# Reading mutations at a minibinder's interface with a bacterial redox protein

The binder covers an exposed strand edge on a bacterial redox protein, along with a hydrophobic patch beside it and the neighbouring loops and helices.

Target sequence: MYELIGYEKFRNTPSVRFFDVTIATSNIRDLVFHEGPAVSPNNDEDGNWQFYLHPNQEDNLLALTGGRTFFLVNFAWEQPFHVVRLEAGKEILRLPPGTFHRSVSDPDGSLVLNQGVRTERGNIASEFRVYNSGTIPRLQRLLAQVQQPEETAPAIAPRAEVTELHSHTQYFAA

Starting minibinder, 63 residues: MKPKVYQIRFEGIDLSDNIELEESVDAFFLMIKKGKLKDINEEVNTIEEMKEALKEIKKILGL

Computed backbone of the complex, before any changes:
């Protein structure tokens, strides 16, 4: 399962930008910068969502500035699809190996530190392989389900208005 | 114009040192400003290209 890991913010001086957020098991460090509302990885030319997948790497993601919305898929989870916020000053987002992930940054962009844990030396090209939901039937079916708007309930009772409880989630529609 | 995404990998970094992290962030943005890194949505830098770019920028910064 993904995890949100709390950390304490220590203020020793006004100039201290970062606190002790070290993941002791981490053996790689990536800085990832998104200009404005970048999507990573991009959609394909038909608008299908694409994902990264790291079979041999755990991610531990800390926003240093800004924020991102992560779209996670792992078919080993009871609920395979999740939408998770990563924001500066909040929690660290831990992704276990084998988690499909896609992100969209806030309009002002974001800077993320990834404290990765690799369990074996791999080919770096495999870390950036892009998995297209339009060509992976299981992903395609899952995304089609989560992108459906709430339907009007078949009402025999007085027709209650269909409550659009999740209008903000409509950005899942490609 | 599509928003770009940049990434750099540091190996052997001691993250218990906040100064090293701040210097790494400064180096990263200087690499971006000088056009040393690719938009990873278009083309991914190799580890060797990232190491070379970081080495050059650290020399400029006196690190």
């Amino acid at each position: 399962m993904y995890e949100l890991i709390g950390y304490e913010k220590f203020r020793n001086t006004p100039s201290v930008r970062f606190f002790d957020v070290t993941i002791a098991t981490s053996n790689i460090r990536d800085l990832v910068f998104h200009e404005g509302p970048a999507v990573s990885p991009n959609n394909d030319e038909d608008g299908n969502w694409q994902f990264y997948l790291h079979p041999n790497q755990e991610d531990n993601l800390l926003a240093l500035t800004g924020g991102r919305t992560f779209f996670l898929v792992n078919f080993a989870w009871e609920q395979p699809f999740h939408v998770v916020r990563l924001e500066a000053g909040k929690e660290i987002l831990r992704l276990p190996p084998g988690t499909f992930h896609r992100s969209v940054s806030d309009p002002d962009g974001s800077l993320v530190l990834n404290q990765g844990v690799r369990t074996e030396r791999g080919n770096i090209a495999s870390e950036f392989r892009v998995y297209n939901s339009g060509t992976i039937p299981r992903l395609q079916r899952l995304l089609a389900q989560v992108q459906q708007p709430e339907e009007t309930a078949p009402a025999i009772a007085p027709r209650a208005e269909v409550t659009e409880l999740h209008s903000h989630t409509q950005y899942f529609a490609a | 114009m599509k928003p770009k995404v940049y990434q750099i990998r540091f190996e052997g970094i001691d993250l218990s040192d906040n100064i090293e992290l701040e210097e790494s962030v400064d180096a990263f943005f200087l690499m971006i400003k000088k056009g040393k890194l690719k938009d990873i949505n278009e083309e991914v830098n190799t580890i060797e290209e990232m190491k070379e770019a970081l080495k050059e920028i650290k020399k400029i910064l006196g690190l």

The binder's strand pairs with the target's backbone from R29 to E35, while its first helix lies over target L31, F33 and L111. Every verdict on binding, like every structure described, comes from computation rather than measurement. Each step compares a variant with the working design, the best one so far.

## Step 1: I47→E

Binder I47, in the second helix, rests against target I124. Is I47→E enhancing, neutral or detrimental for affinity?

Prediction: Enhancing. The mutation joins the working design.

E47 still touches target I124, while binder L21 loses contact with target F18. Glutamate may suit a partly exposed site, but the contacts do not explain the gain.

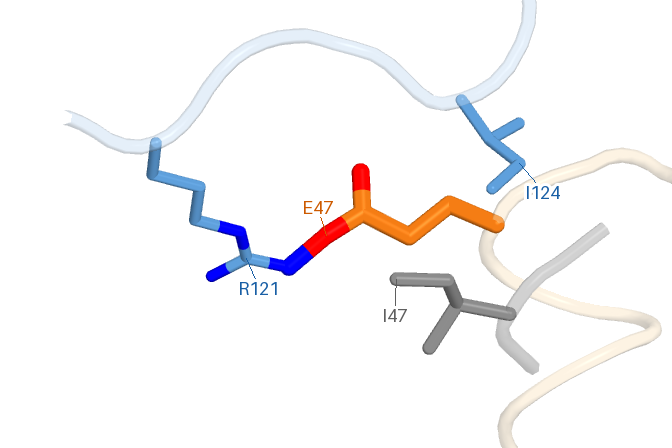
I47→E beside target R121 and I124, with the old side chain gray, the new one orange and target residues blue. Throughout, dashed lines are the polar contacts of just the one model drawn; the discussion ignores those that don't recur across predictions.

## Step 2: V5→I, E20→L and L21→F

Binder V5, in the strand, touches target H34. In the first helix, E20 has no steady partner and L21 meets target L64 and L113. Are these mutations together favourable or unfavourable for binding?

Prediction: Strongly unfavourable.

The variant cannot be placed reliably on the target. Extra bulk at position 5 or 21 may crowd the interface, though no single mutation can be blamed.

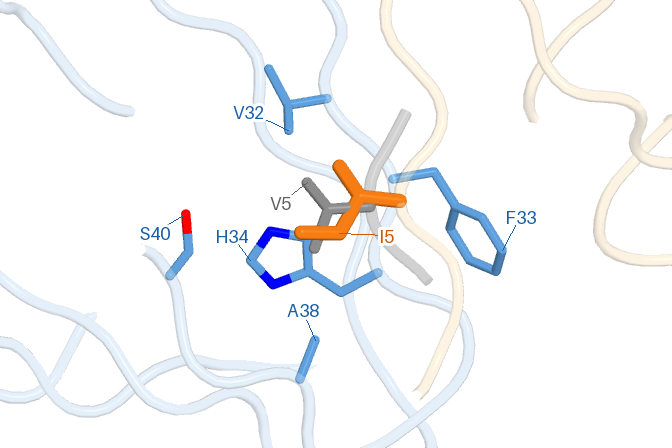
V5→I with target V32, F33, H34, A38 and S40.

## Step 3: P3→T

Binder P3, in the opening loop, lies against target P37 and A38. Does P3→T leave binding intact?

Prediction: Yes, essentially untouched. The working design keeps P3.

Threonine reaches the same target residues, suggesting that the proline ring is dispensable. Elsewhere, binder N41 loses its hydrogen bond to target N42.

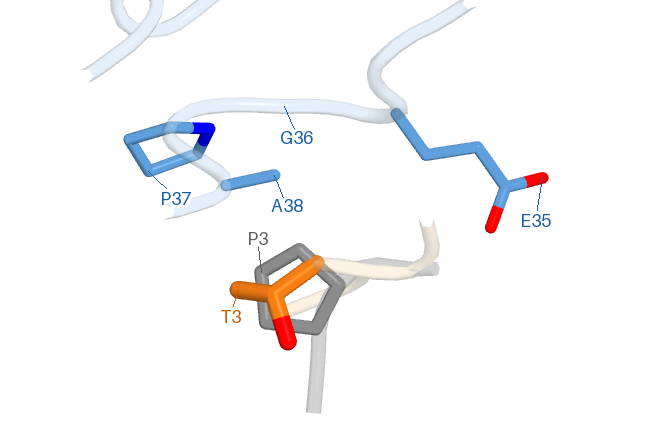
P3→T beside target E35, G36, P37 and A38.

## Step 4: Y6→F

Binder Y6, in the strand, pairs backbone to backbone with target F33 and leans on E35. Is the Y6→F variant better, worse or a tie?

Prediction: Worse, by a wide margin.

No dependable bound arrangement emerges. Phenylalanine lacks only the hydroxyl, so that group appears important, although the backbone hydrogen bond does not explain why.

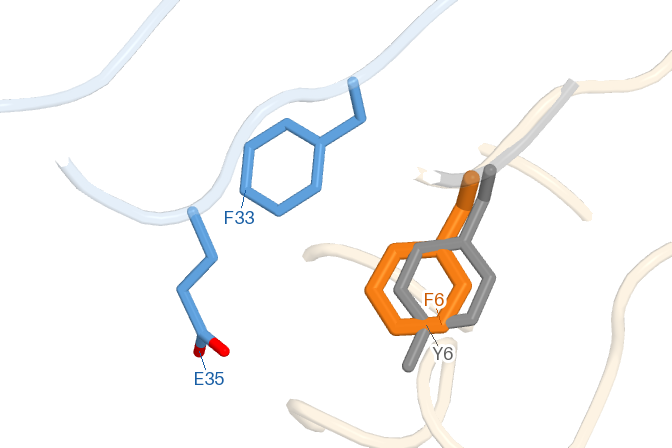
Y6→F with target F33 and E35.

## Step 5: N41→L

Binder loop residue N41 hydrogen-bonds to the backbone of target V39 and to N42, which it also rests against. How does N41→L affect affinity: enhancing, neutral or detrimental?

Prediction: Severely detrimental.

The binder's placement becomes uncertain. Leucine is similar in size, but its side chain cannot form hydrogen bonds, which probably removes an anchor on the target loop.

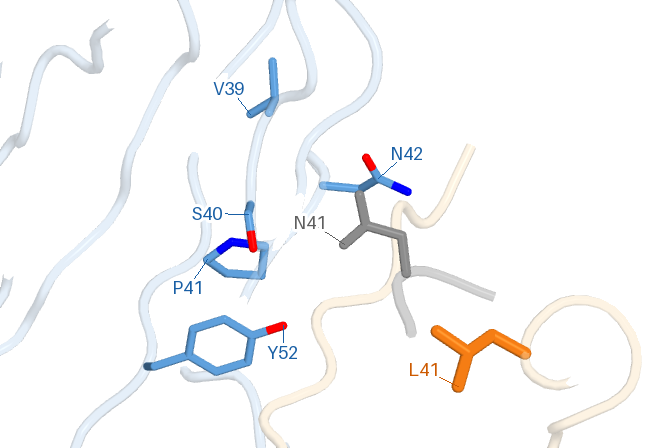
N41→L, laid onto the earlier design's pose, with target V39, S40, P41, N42 and Y52.

## Step 6: P3→Y, I8→R and F29→R

Binder P3 meets target P37 and A38, strand residue I8 pairs with and touches target L31, and helix residue F29 covers target F33 and L111. Is this combination favourable or unfavourable for binding?

Prediction: Unfavourable.

The binder shifts. Y3 adds contact with target E35, R8 keeps only the backbone bond, and R29 merely grazes target F33, T65 and L111. Placing charges against a hydrophobic patch is a plausible cost, but the mutations are not tested separately.

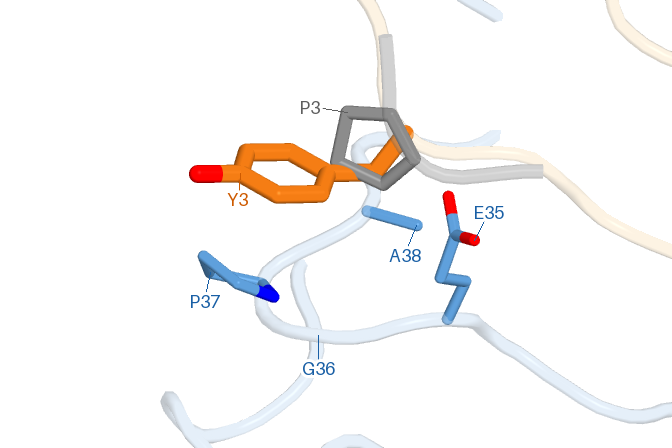
P3→Y beside target E35, G36, P37 and A38.

## Step 7: R9→L

Binder strand residue R9 forms salt bridges with target D30 and E127, touches I28 and sits near the like-charged R118. Does binding survive R9→L intact?

Prediction: No, it is impaired.

L9 touches target I28, D30 and F128, and binder E11 gains a salt bridge to target R118. These apparently fail to replace arginine's pairing with the acidic residues.

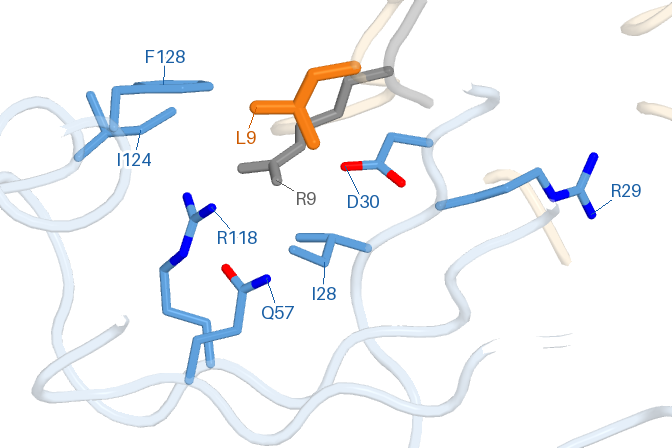
R9→L with target residues including I28, D30, R118 and F128.

## Step 8: F10→E

Binder F10, in the strand, makes a backbone hydrogen bond with target R29. Which tag fits F10→E: better, worse or tie?

Prediction: Worse.

E10 keeps that bond and adds a salt bridge to target R29, while binder Q7 stops resting against target D30. An exposed charge pair may be worth less than the aromatic ring, which could support the binder's own core.

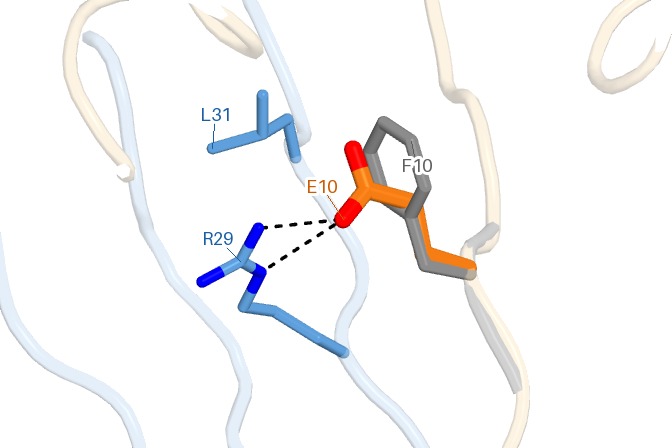
F10→E with target R29 and L31.

## Step 9: V5→H

Binder V5 sits in the strand against target H34. Would you class V5→H as enhancing, neutral or detrimental for affinity?

Prediction: Strongly detrimental.

H5 touches target H34 and also S40, and binder P3 reaches target G36. Added contact need not mean a better fit: this site may prefer a small, strand-favouring side chain to a polar ring.

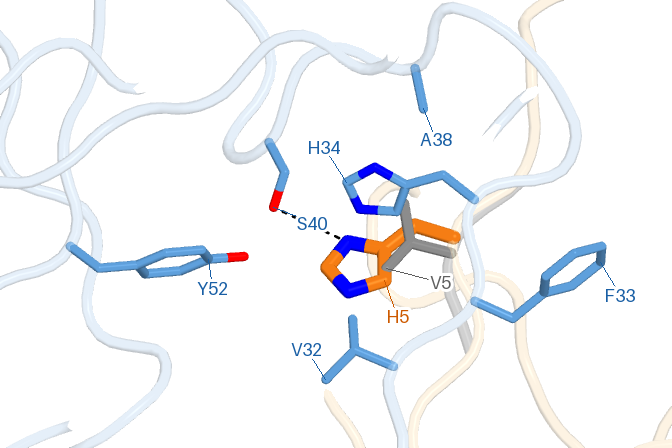
V5→H with target residues including H34, S40 and Y52.

## Step 10: I32→V

Binder I32, in the first helix, touches target F33. Is I32→V favourable or unfavourable for binding?

Prediction: Neither; it looks neutral. The working design keeps I32.

The shorter valine has no lasting target contact, while binder Y6 and N18 settle against target F33 and F18, respectively. The lost contact seems peripheral or easily offset.

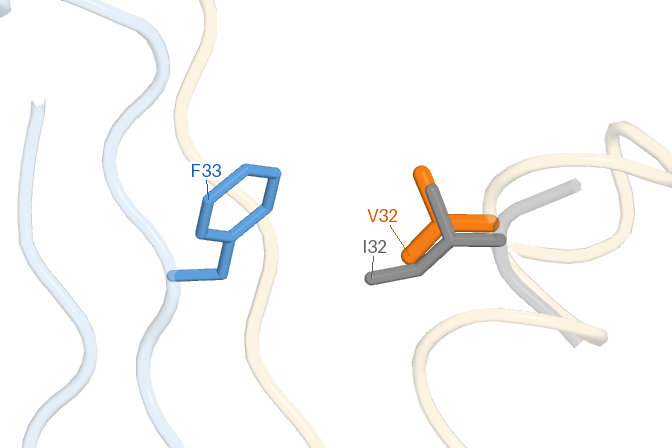
I32→V beside target F33.

## Step 11: L15→Y, L21→F and K51→T

Binder loop residue L15 touches target N27, I28 and R29, and L21 meets target L64 and L113. Binder K51, in the second helix, has no steady partner. Do these mutations leave binding intact?

Prediction: No, they weaken it.

Y15 retains only target R29, F21 keeps leucine's partners, and T51 stays unengaged. A poorer fit at position 15 is possible, but the effects cannot be separated.

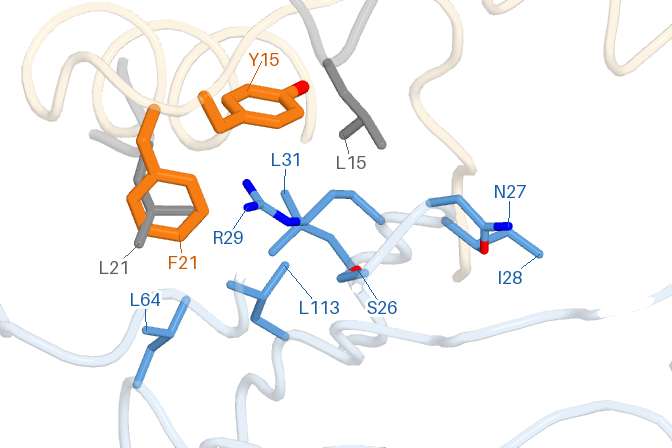
L21→F and L15→Y with target residues including N27, I28, R29, L64 and L113.

## Step 12: V5→F

Binder V5 contacts target H34 from the paired strand. Does V5→F rank better, worse or as a tie?

Prediction: Far worse.

The model finds no convincing way to seat the binder. Together with the histidine result, this suggests too little room for a ring.

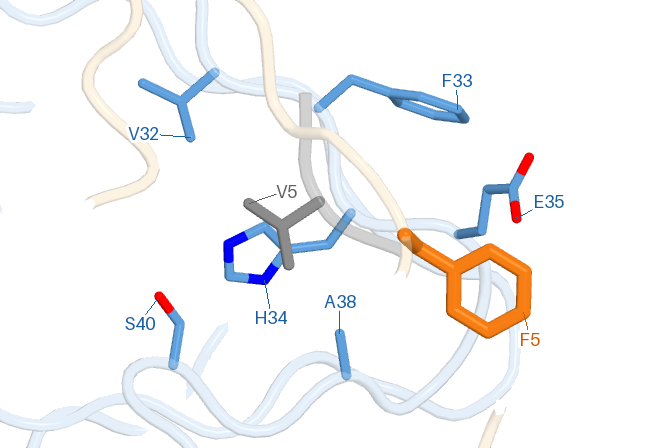
V5→F, laid onto the earlier design's pose, with target residues including H34, A38 and S40.

## Step 13: N18→P

Binder N18, at the start of the first helix, has no steady target contact in the working design. Is the effect of N18→P on affinity enhancing, neutral or detrimental?

Prediction: Enhancing. The working design now carries P18 alongside E47.

P18 makes no steady contact either, so the interface offers no direct explanation. Proline often suits a helix's first turn and may stiffen the backbone in a useful shape.

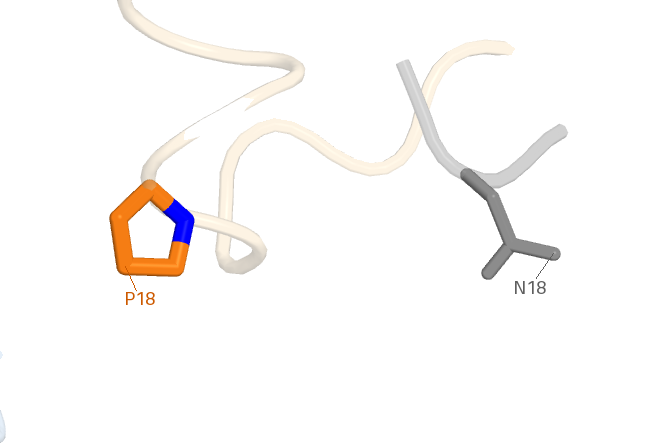
N18→P, with the old binder laid onto the new pose and no target residue close enough to draw.

## Step 14: R9→L

With P18 in place, binder R9 still bridges to target D30 and E127 and touches I28. Is R9→L favourable or unfavourable for binding in this background?

Prediction: Strongly unfavourable.

This time no reliable complex emerges. Losses in both backgrounds support the inference that the acidic site needs a positive partner.

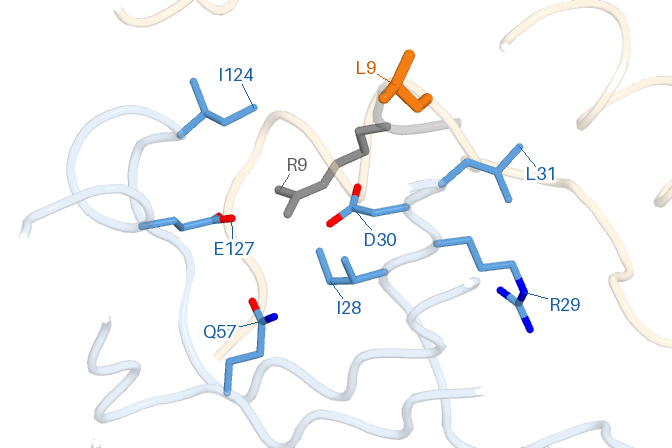
R9→L, laid onto the earlier design's pose, with target residues including I28, D30 and E127.

## Step 15: E42→K

Binder loop residue E42 only brushes target N42. Does E42→K leave binding intact?

Prediction: No, it impairs binding severely.

K42 has no steady partner, and binder P3, K4 and Y6 each lose an interaction with target E35. The charge reversal may act indirectly, by altering how the binder sits.

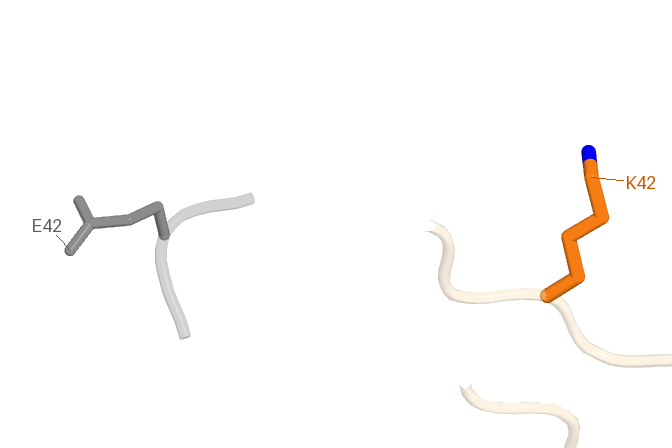
E42→K, with the old binder laid onto the new pose and no target residue near enough to show.

## Step 16: P3→R, I8→V and E42→D

Binder P3 touches target E35, P37 and A38, I8 pairs with the backbone of target L31, and E42 grazes target N42. Is this variant better, worse or a tie?

Prediction: Better. All three mutations enter the working design.

R3 touches target P37 and A38, V8 keeps the backbone bond, and D42 has no steady contact. Binder Y6 loses target E35, and binder N41 its hydrogen bond to target N42. Valine suits strands and aspartate preserves the charge, but the contacts do not explain the gain, and no single mutation earns the credit.

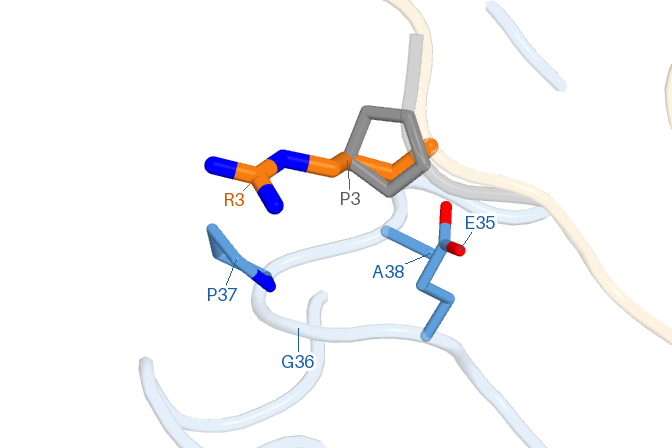
P3→R beside target E35, G36, P37 and A38.

## Step 17: D17→L

Binder D17, just before the first helix, has no lasting target contact. Is D17→L enhancing, neutral or detrimental for affinity?

Prediction: Strongly detrimental.

L17 is equally unengaged, so the cause may lie within the binder. Aspartate can cap the start of a helix, which leucine's side chain cannot do.

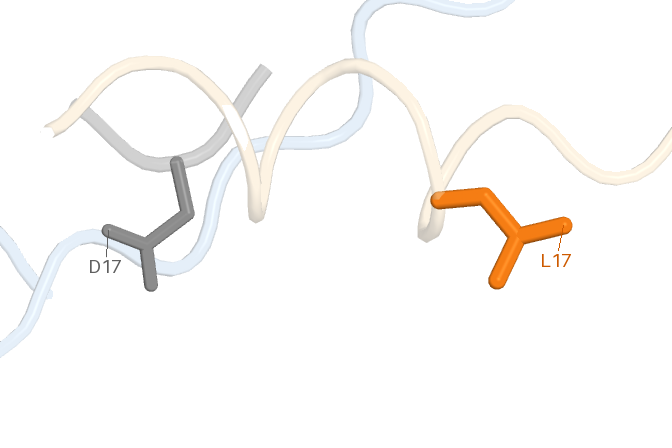
D17→L, with the old binder laid onto the new pose and no target residue within drawing range.

## Step 18: P18→L

In the working design, binder P18 now rests against target R17. Is P18→L favourable or unfavourable for binding?

Prediction: Highly unfavourable.

L18 loses that contact. Proline outranks both asparagine and leucine here, which suggests that its backbone constraint matters.

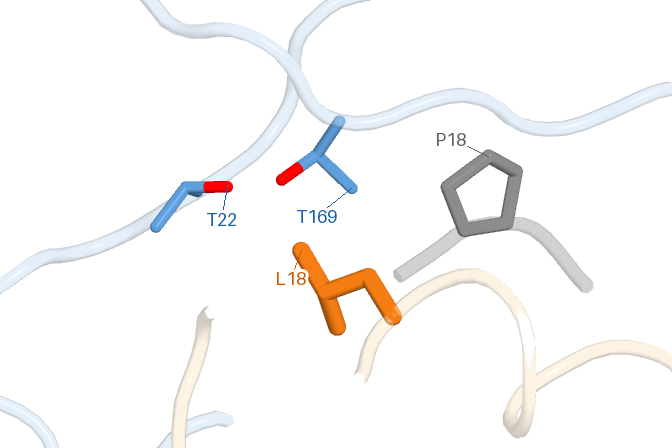
P18→L, with the old binder laid onto the new pose, near target T22 and T169.

## The final design

The best design comes from step 16 and carries P3→R, I8→V, N18→P, E42→D and I47→E. It is predicted to bind far better than the start, with a confidently modelled interface.

Final sequence: MKRKVYQVRFEGIDLSDPIELEESVDAFFLMIKKGKLKDINDEVNTEEEMKEALKEIKKILGL

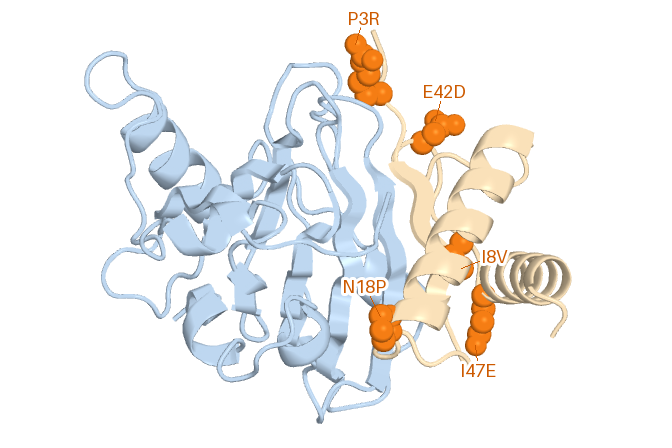
The whole final complex, with the target pale blue, the binder pale orange and side chains that differ from the start as orange spheres.

## What this target wants from a binder

The predictions favour backbone pairing of binder positions 4, 6, 8 and 10 with target E35, F33, L31 and R29. Along that stretch they prefer a compact valine at 5, tyrosine at 6, arginine at 9 facing target D30 and E127, and phenylalanine over glutamate at 10.

They also favour a hydrophobic helix face, with binder V25, F28 and F29 covering target L31, F33 and L111, and a hydrogen-bonding asparagine at 41 for the backbone of target V39. Binder D17, P18 and an acidic residue at 42 appear to matter despite little direct contact, while position 3 tolerates threonine and position 32 valine.

The computed results argue against rings at 5, removing the hydroxyl at 6, leucine at 9, 17, 18 or 41, and lysine at 42. More tentatively, they discourage charged side chains against the hydrophobic patch.